# Reshaping a minibinder against an Lcl C-terminal domain

The target, a bacterial Lcl C-terminal domain-containing protein: MGSEKSRFLKRDDGTVYDSVTSVTWMANDSFLDLERDVSYSEAEDYVKETNKKKVGGYGDWRIPNIHEASSIFDKEKLNKDSKGGDIFLDSVFPPGAANCTWTSSTRGKEAQIMFYANGCPYWYQKDDKTISHAVRLVRRDN

The starting design, an 86-residue minibinder: MEEAIEFIRELIKILREILEELRETLKKIQEAFEEAEKKEEGVDDEILRKIRSEIEKYFLMAYLELYEMKKVLKKELKELEEEEEQ

Computed backbone of the complex, before any changes:
């Protein structure tokens, strides 16, 4: 019975380590950082800027793949998106983020998003802004 | 006042159930597309991708509309419950 080990370790530098997948996330998504939505190409620019700033001391941030993005969905963990809607992410991730993230799963002019209100992936046009979009960046130690 | 509060609670419960059914139905549809993509039986991948994207778009839009309706009802319920406490 000892204490249960926490899955997520929040660091003082704005990063979150996930012990289950062994990747490091930014605590904020692009919406929390930029206060605006991003298209896929704008998400790629955000990656470049985040790496230039060396957030957390890292220069290898990237758009998550669909499996990484899916792995942080947790129906037992209630959180709030930027409009006060329910999303399901551990509270280690600050409230007020977007309700989805772009992923690196792409095909032509489309990319998959992971939607944190229900944990389902959706194919979406990279340049369509009908629905709010953001990205939560990830990286892995060498 | 009590009757209105209980009625709104029932509406929220119904919306929650519909949202879960939408999620489950979408997952079954996505699984069907994934199985069709594994077969080499002449189904055009470009056609499959287009149909899947359109279906997913409508499911997302429907989900978001009901999700927003539920959020509005929860806000109204909270306000009514606070007035009852006054």
């Amino acid at each position: 019975m000892g204490s249960e080990k926490s899955r997520f370790l929040k660091r003082d530098d704005g990063t979150v380590y996930d012990s289950v997948t062994s990747v490091t996330w930014m605590a904020n998504d692009s919406f929390l950082d930029l206060e605006r939505d991003v298209s896929y190409s704008e998400a790629e620019d955000y990656v470049k800027e985040t790496n230039k700033k060396k957030v957390g001391g890292y220069g290898d941030w990237r758009i998550p793949n669909i499996h990484e993005a899916s792995s942080i969905f947790d129906k037992e963990k209630l959180n709030k998106d930027s409009k006060g809607g329910d999303i399901f992410l551990d509270s280690v991730f600050p409230p007020g983020a977007a309700n989805c993230t772009w992923t690196s799963s792409t095909r032509g002019k489309e990319a998959q998003i992971m939607f944190y209100a229900n944990g389902c992936p959706y194919w979406y046009q990279k340049d369509d802004k009908t629905i709010s979009h953001a990205v939560r960046l990830v990286r892995r130690d060498n | 006042m009590e009757e209105a509060i209980e009625f709104i609670r029932e509406l929220i419960k119904i919306l929650r159930e519909i949202l879960e059914e939408l999620r489950e139905t979408l997952k079954k549809i996505q699984e069907a597309f994934e199985e069709a993509e594994k077969k080499e039986e002449g189904v055009d991948d470009e056609i499959l991708r287009k149909i899947r994207s359109e279906i997913e778009k409508y499911f997302l839009m429907a989900y978001l509309e009901l999700y927003e309706m539920k959020k509005v009802l929860k806000k109204e319920l909270k306000e009514l419950e606070e007035e009852e406490e006054q």

The site combines strands and loops. One part presents the target's aromatic residues F115, Y122, W123 and Y124, with I131 and C120 nearby. The target's charged R107 and E110 lie toward one end, and the stretch from K80 to I87 toward the other.

The binder lays helix 2 across this surface, from R49 and S53 at the R107 end, through E56, L60, Y63 and L64 over the aromatic patch, to Y67, K71 and K74 near the target's D86. Helix 1 adds R23, L26 and Q30 around the target's N118 to Y122.

All structures and binding effects here are computed predictions, not experimental measurements. Each variant is built on the best design so far, called the working design, and compared with it. Every swap is in the binder, and residues numbered 80 or above belong to the target.

## S53K

For binding to the target, S53K is predicted to be highly detrimental. In helix 2, S53 hydrogen-bonds to the target's R107 and E110, whereas the lysine variant has no reliable bound structure. Lysine could pair with E110, but it also brings a positive charge toward R107, which may be the problem. The starting design remains the working design.

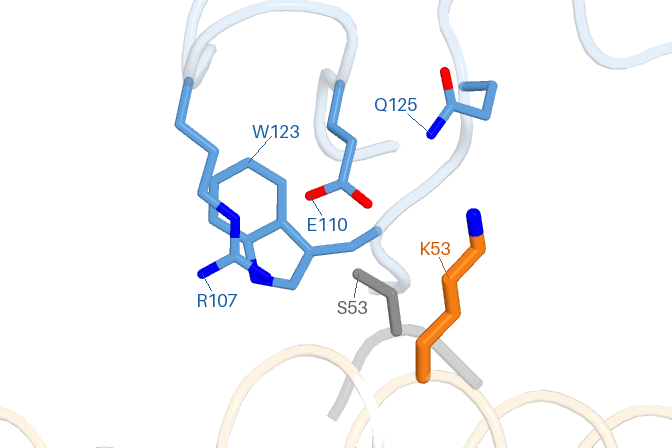
S53K near target R107, E110, W123 and Q125, with the old side chain in gray, the new one in orange and target residues in blue. Dashes in these pictures mark polar contacts in a single prediction; the discussion ignores those that don't recur across predictions.

## L26Q + R52W

With L26Q + R52W in place, predicted binding is much weaker than for the working design. L26 in helix 1 rests against the target's C120 and Y122, and R52 in helix 2 against W123. After the swaps, the binder cannot be placed with confidence. A polar amide may suit the leucine's nonpolar site poorly, or a rigid indole may not fit where arginine can bend. Neither swap is kept.

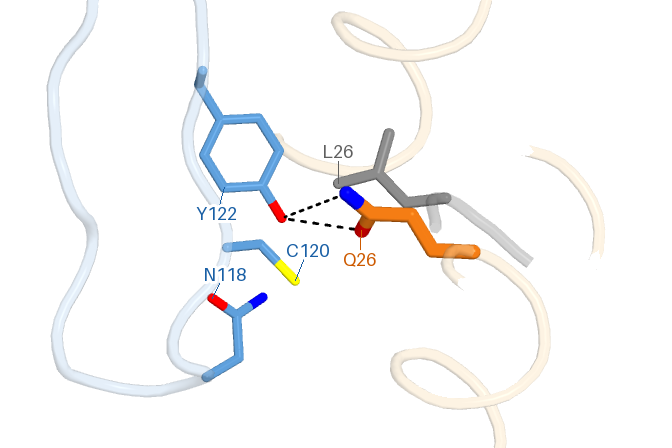
L26Q with target N118, C120 and Y122.

## E56I + L60R

Under E56I + L60R, the modelled interface becomes far weaker. E56 lies against the target's Y122 and hydrogen-bonds to the backbone of W123, while L60 sits among F115, Y122, Y124 and I131. No dependable complex emerges. Isoleucine has no side-chain group for that hydrogen bond, and arginine puts a charge in a largely nonpolar hollow. Either could be responsible, and both are dropped.

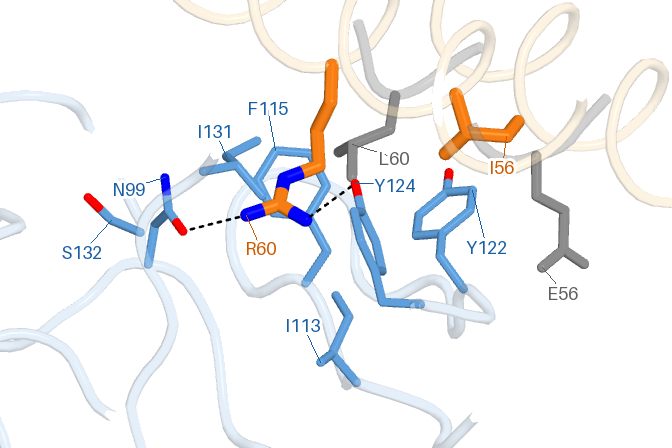
L60R and E56I with target residues including F115, Y122, Y124 and I131.

## Y67K

Predicted binding by the Y67K variant trails that of the working design by a wide margin. Y67 covers the target's G85, D86 and A117 and hydrogen-bonds to the D86 backbone. Lysine might seem a natural partner for an aspartate, yet the binding arrangement becomes uncertain. Glycine and alanine leave an open surface that a flat ring probably covers better than a flexible chain. Y67 stays.

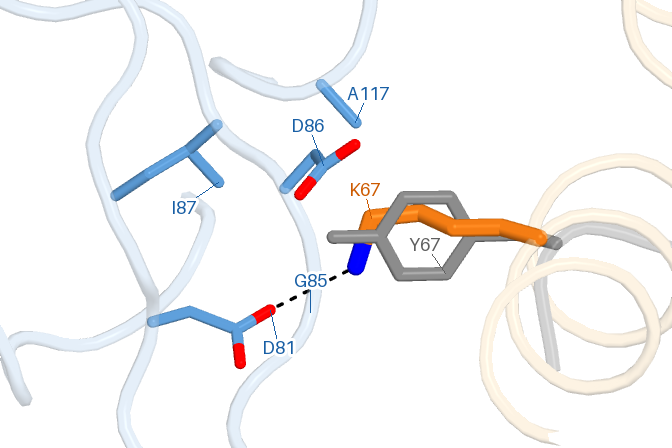
Y67K with target D81, G85, D86, I87 and A117.

## L26M

With L26M, the binder is expected to grip the target much worse. Methionine is as nonpolar in character as the leucine that touches the target's C120 and Y122, but it yields no trustworthy docked structure. The position may need leucine's branched shape, although no new contacts are available to confirm this. L26 stays.

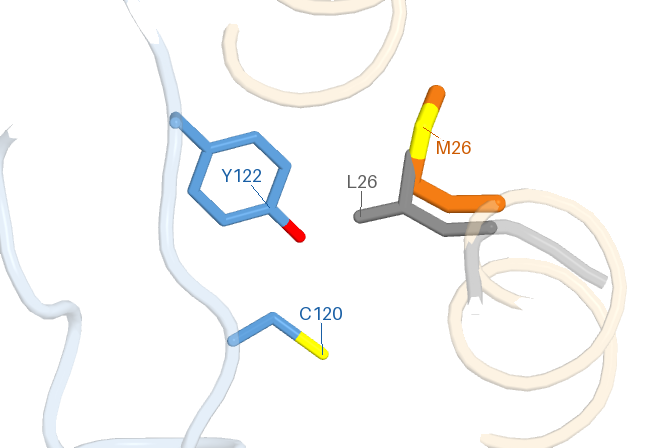
L26M with target C120 and Y122.

## S53N + L60F

S53N + L60F is computed to be very harmful to binding. Asparagine changes the reach of the group that bonds to the target's R107 and E110, and phenylalanine adds bulk to the hollow lined by F115, Y122, Y124 and I131. The binder finds no convincing placement, so the two effects cannot be separated. The pair is discarded.

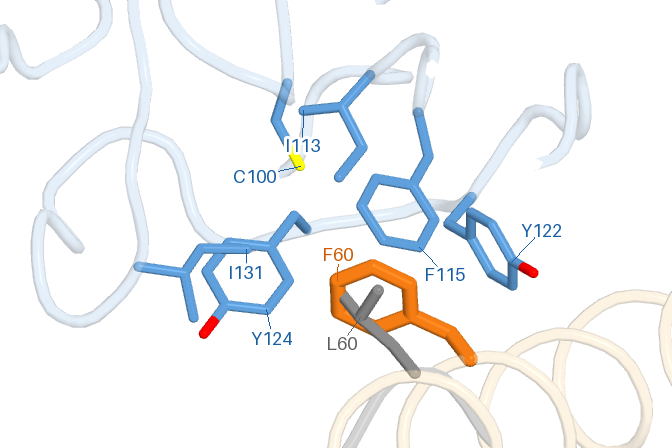
L60F with target residues including I113, F115, Y122, Y124 and I131.

## L60F + Y67E

With L60F + Y67E in place, modelled binding is weaker than for the working design. F60 keeps the leucine's partners and also reaches the target's I113. The binder's M61 takes over from L64 against I131, and Y63 gains A117. E67, however, gives up the tyrosine's packing and backbone hydrogen bond and sets a negative charge beside the target's D86. That looks like the likelier cost, though neither swap is isolated. The working design is unchanged.

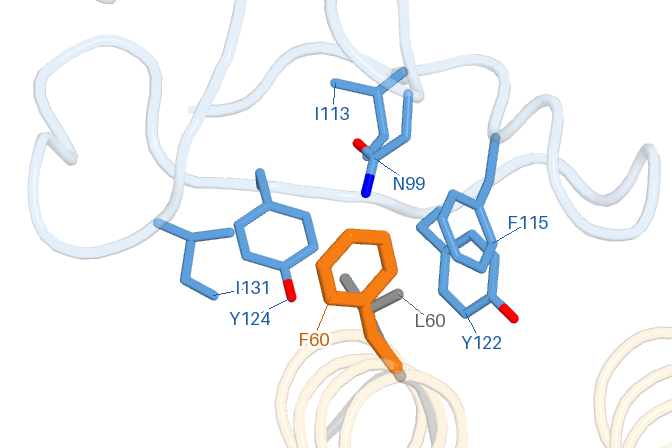
L60F with target N99, I113, F115, Y122, Y124 and I131.

## L60H

Under L60H, the predicted interface becomes far stronger. Histidine still nestles against the target's F115, Y122 and Y124, and it adds a hydrogen bond to Y124. The binder's K57 now touches Y124 too, while positions 60 and 64 both lose I131.

Tyrosines offer hydroxyl groups as well as rings, so a hollow lined with them is not purely greasy. A compact ring that can both pack and hydrogen-bond plausibly makes fuller use of it than leucine does. L60H joins the working design.

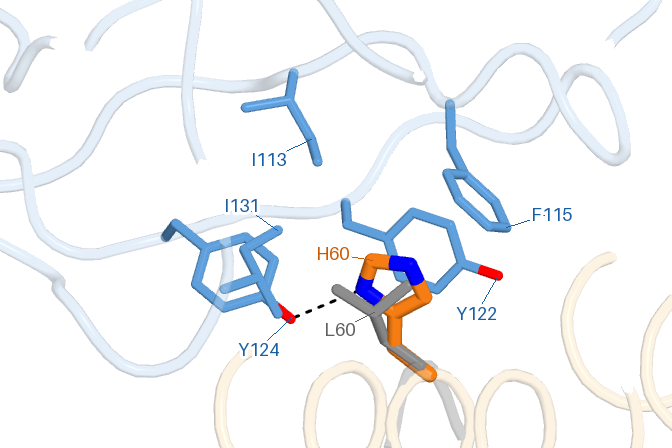
L60H with target I113, F115, Y122, Y124 and I131.

## Q30N

Computed binding by the Q30N variant falls far behind that of the working design. Q30 in helix 1 hydrogen-bonds to the backbone of the target's P121. Asparagine carries the same amide on a chain one carbon shorter, and it makes no lasting contact.

The binder also loses K27 against C120, R52 against W123 and the S53 bond to R107, while Y63 gains a bond to the A117 backbone. Glutamine's reach seems to help seat both helices, and Q30 is retained.

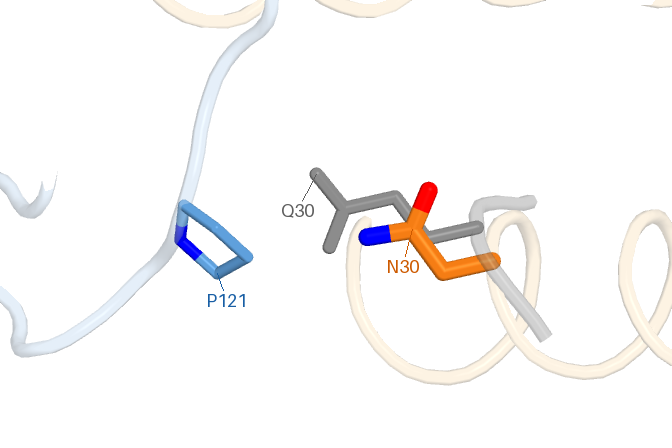
Q30N with target P121.

## R23Y

With R23Y, the binder is predicted to grip the target far worse. R23 in helix 1 lies along the target's N118 and C120, and in the starting design it hydrogen-bonds to the N118 backbone. The tyrosine variant settles into no clear binding mode. A stiff ring may be unable to follow this edge as a long, flexible arginine does. R23 stays.

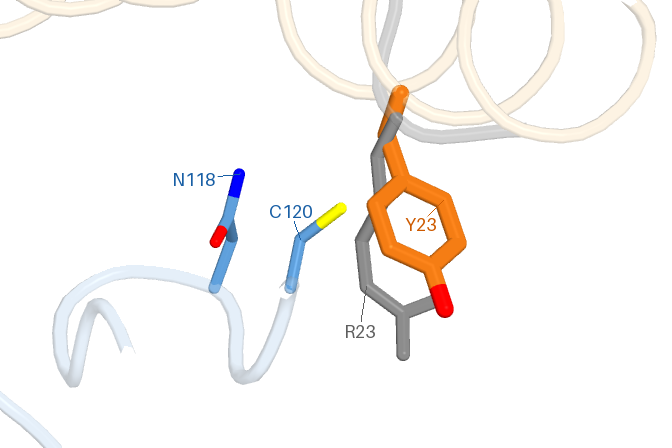
R23Y with target N118 and C120.

## R49Q + K57Q

For binding to the target, R49Q + K57Q is predicted to be beneficial. R49 touches the target's R107 and bonds to it through the binder's backbone, but holds two positive charges close together. Q49 preserves the contact and the bond without the repulsion.

Farther along helix 2, K57 rests on the target's Y124 and T130. Q57 keeps Y124, leaves T130 and adds a hydrogen bond to the W123 backbone. Either change could explain the gain, and both enter the working design.

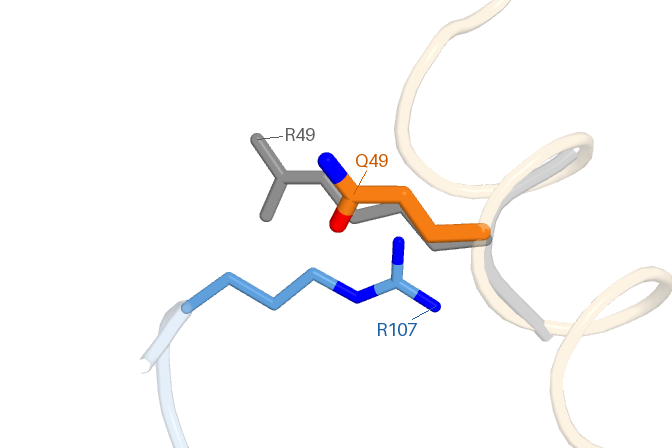
R49Q with target R107.

## K71T

With K71T in place, expected binding is stronger than for the working design. K71 hydrogen-bonds to the backbone of the target's K83, whereas the shorter threonine sits against G85. The neighboring K70 of the binder now forms a salt bridge with D86.

Close packing, the new charge pair and one less positive charge near K83 may together outweigh the lost hydrogen bond. K71T is carried forward.

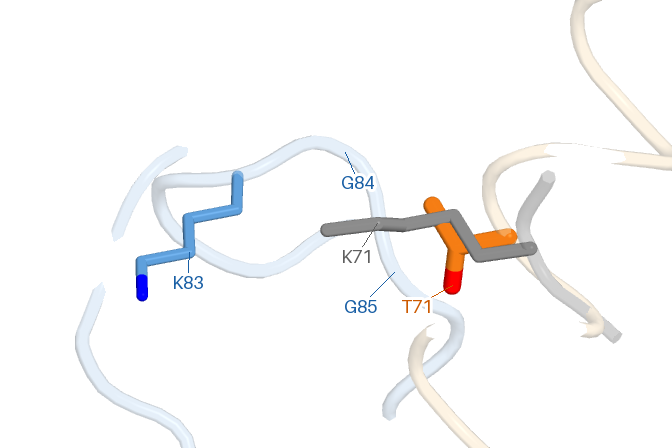
K71T with target K83, G84 and G85.

## H60V

Under H60V, the modelled interface becomes weaker. Valine touches the target's Y122 and I131 but gives up F115 and Y124, including the hydrogen bond. The binder's L26 also comes away from Y122, and a new salt bridge from E68 to the target's K83 does not appear to compensate. Valine is probably too short for the hollow, and it has no polar group to offer. H60 stays.

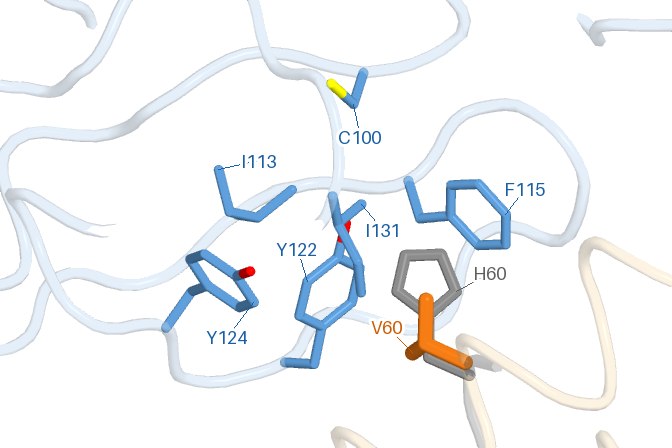
H60V with target residues including F115, Y122, Y124 and I131.

## E56D

Predicted binding by the E56D variant resembles that of the working design. Aspartate, like glutamate, lies against the target's Y122 and hydrogen-bonds to the W123 backbone. Unlike at position 30, the shorter side chain still reaches its partner. With no clear gain, E56 remains.

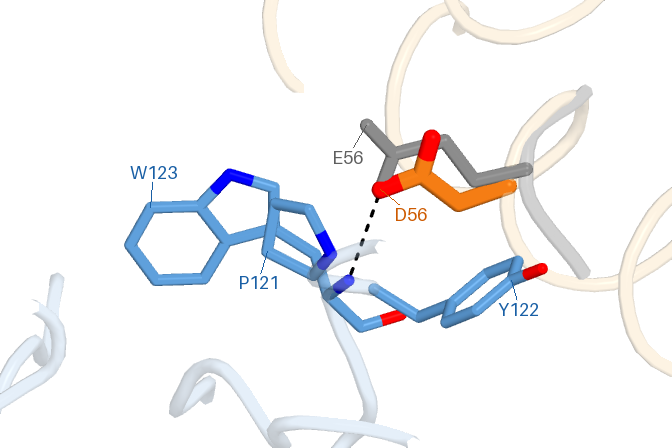
E56D with target P121, Y122 and W123.

## E56D + Y63F

With E56D + Y63F, the binder is computed to grip the target about the same. D56 again preserves the glutamate's contacts, and F63 meets the target's F115 and N118 just as tyrosine does. The binder's Q30 picks up packing against P121, and H60 against I131, without an evident benefit. Neither swap is adopted.

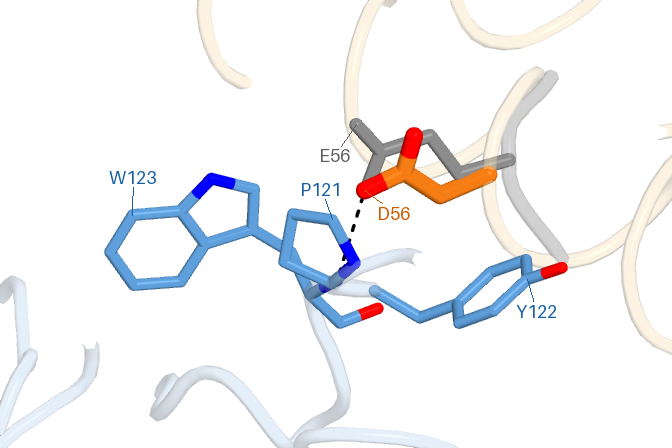
E56D with target P121, Y122 and W123.

## S53Y

For binding to the target, S53Y is predicted to be neutral. Serine's hydrogen bonds to the target's R107 and E110 disappear. In their place, tyrosine spreads over E110, W123, Y124 and Q125 and bonds to the Q125 backbone.

This looks like an even trade. It also shows that the position has room for a large residue, so bulk alone is unlikely to explain the S53K result. S53 stays.

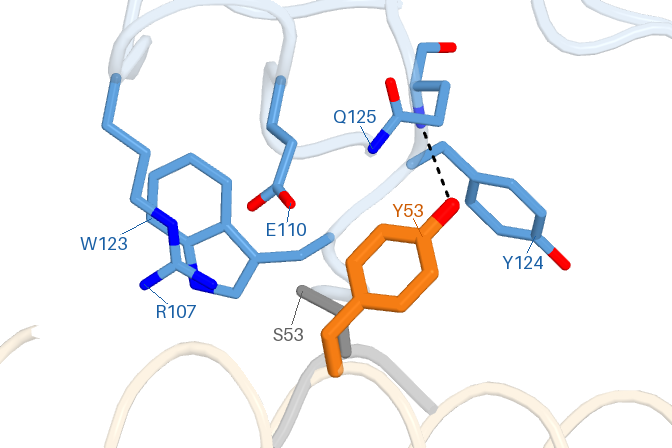
S53Y with target R107, E110, W123, Y124 and Q125.

## Q49M

With Q49M in place, modelled binding is about the same as for the working design. Methionine touches the target's R107 as glutamine does, and the hydrogen bond survives because it comes from the binder's backbone. The amide therefore seems dispensable. Q49 remains.

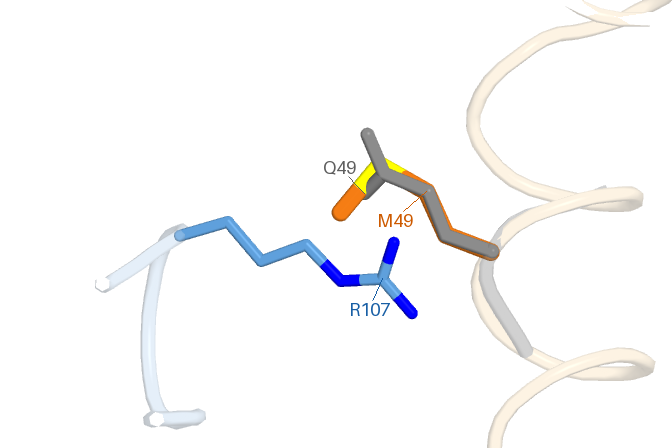
Q49M with target R107.

## R52L + S53Y

Under R52L + S53Y, the predicted interface becomes much weaker. R52 lies against the target's W123, but leucine makes no persistent contact. Y53 again replaces the serine's bonds with packing on E110, W123, Y124 and Q125, this time without bonding to Q125. The binder also loses L26 against C120 and the hydrogen bonds from Q49 to R107 and Q57 to W123, while E68 gains a salt bridge to K83.

Because S53Y alone is neutral in the predictions, suspicion falls on R52L, at least in this combination. Arginine's long chain may steady this end of the helix against the tryptophan. The pair is not kept.

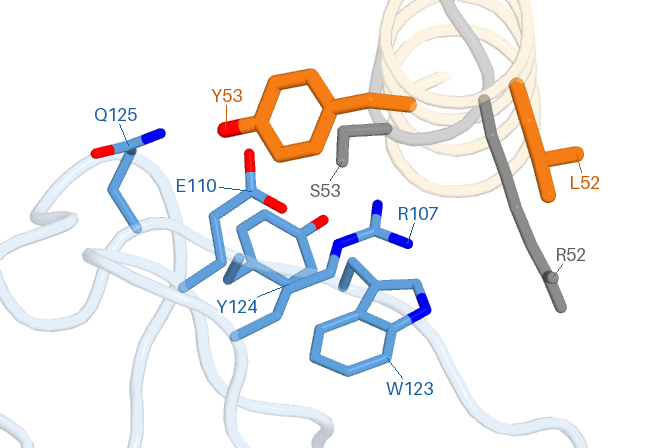
S53Y and R52L with target R107, E110, W123, Y124 and Q125.

## Y63F

Expected binding by the Y63F variant is close to that of the working design. Phenylalanine keeps the contacts with the target's F115 and N118, and the binder's H60 adds one with I131. The ring appears to do the work here, with little help from the hydroxyl. Y63 stays.

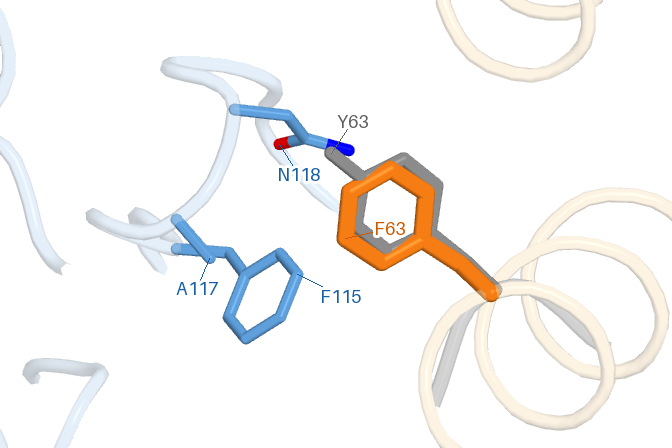
Y63F with target F115, A117 and N118.

## The resulting design

The best design overall carries R49Q + K57Q + L60H + K71T, all in helix 2. Its interface is modelled with confidence, and it is predicted to bind far better than the starting design.

Its sequence: MEEAIEFIRELIKILREILEELRETLKKIQEAFEEAEKKEEGVDDEILQKIRSEIEQYFHMAYLELYEMKTVLKKELKELEEEEEQ

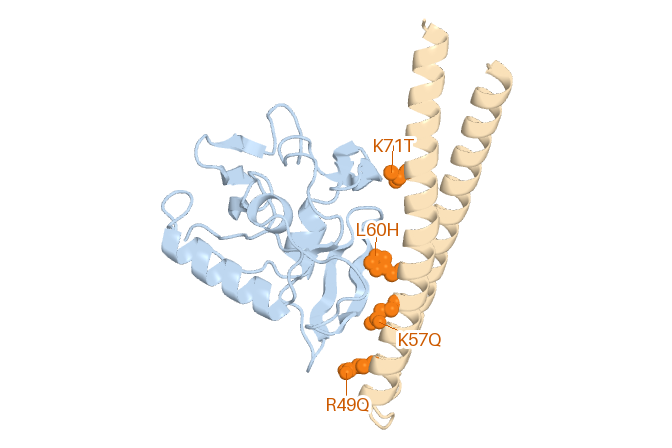
The whole final complex, with the target in pale blue, the binder in pale orange and the side chains that differ from the start as orange spheres.

## What this target wants from a binder

At the center, the predictions favor a compact ring that can hydrogen-bond. Histidine at binder position 60 fits among the target's F115, Y122 and Y124 better than leucine or valine. Beside it, they favor an aromatic ring at 63, either acidic residue at 56, and partners for the target's W123 backbone, supplied by E56 and Q57.

Toward the target's R107, they favor an uncharged residue at 49, although glutamine's benefit is seen only together with K57Q. Arginine at 52 lies against W123, and either serine or tyrosine serves at 53. At the other end, they favor tyrosine at 67 over the target's G85, D86 and A117, threonine at 71, and lysines at 70 and 74 to pair with D86.

In helix 1, the predictions favor keeping R23, L26 and Q30, since even the conservative swaps L26M and Q30N carry large predicted costs. They also argue against positive charge near the target's R107, a charged residue in place of Y67, and shortened side chains that no longer reach the target at 30, 60 and probably 52.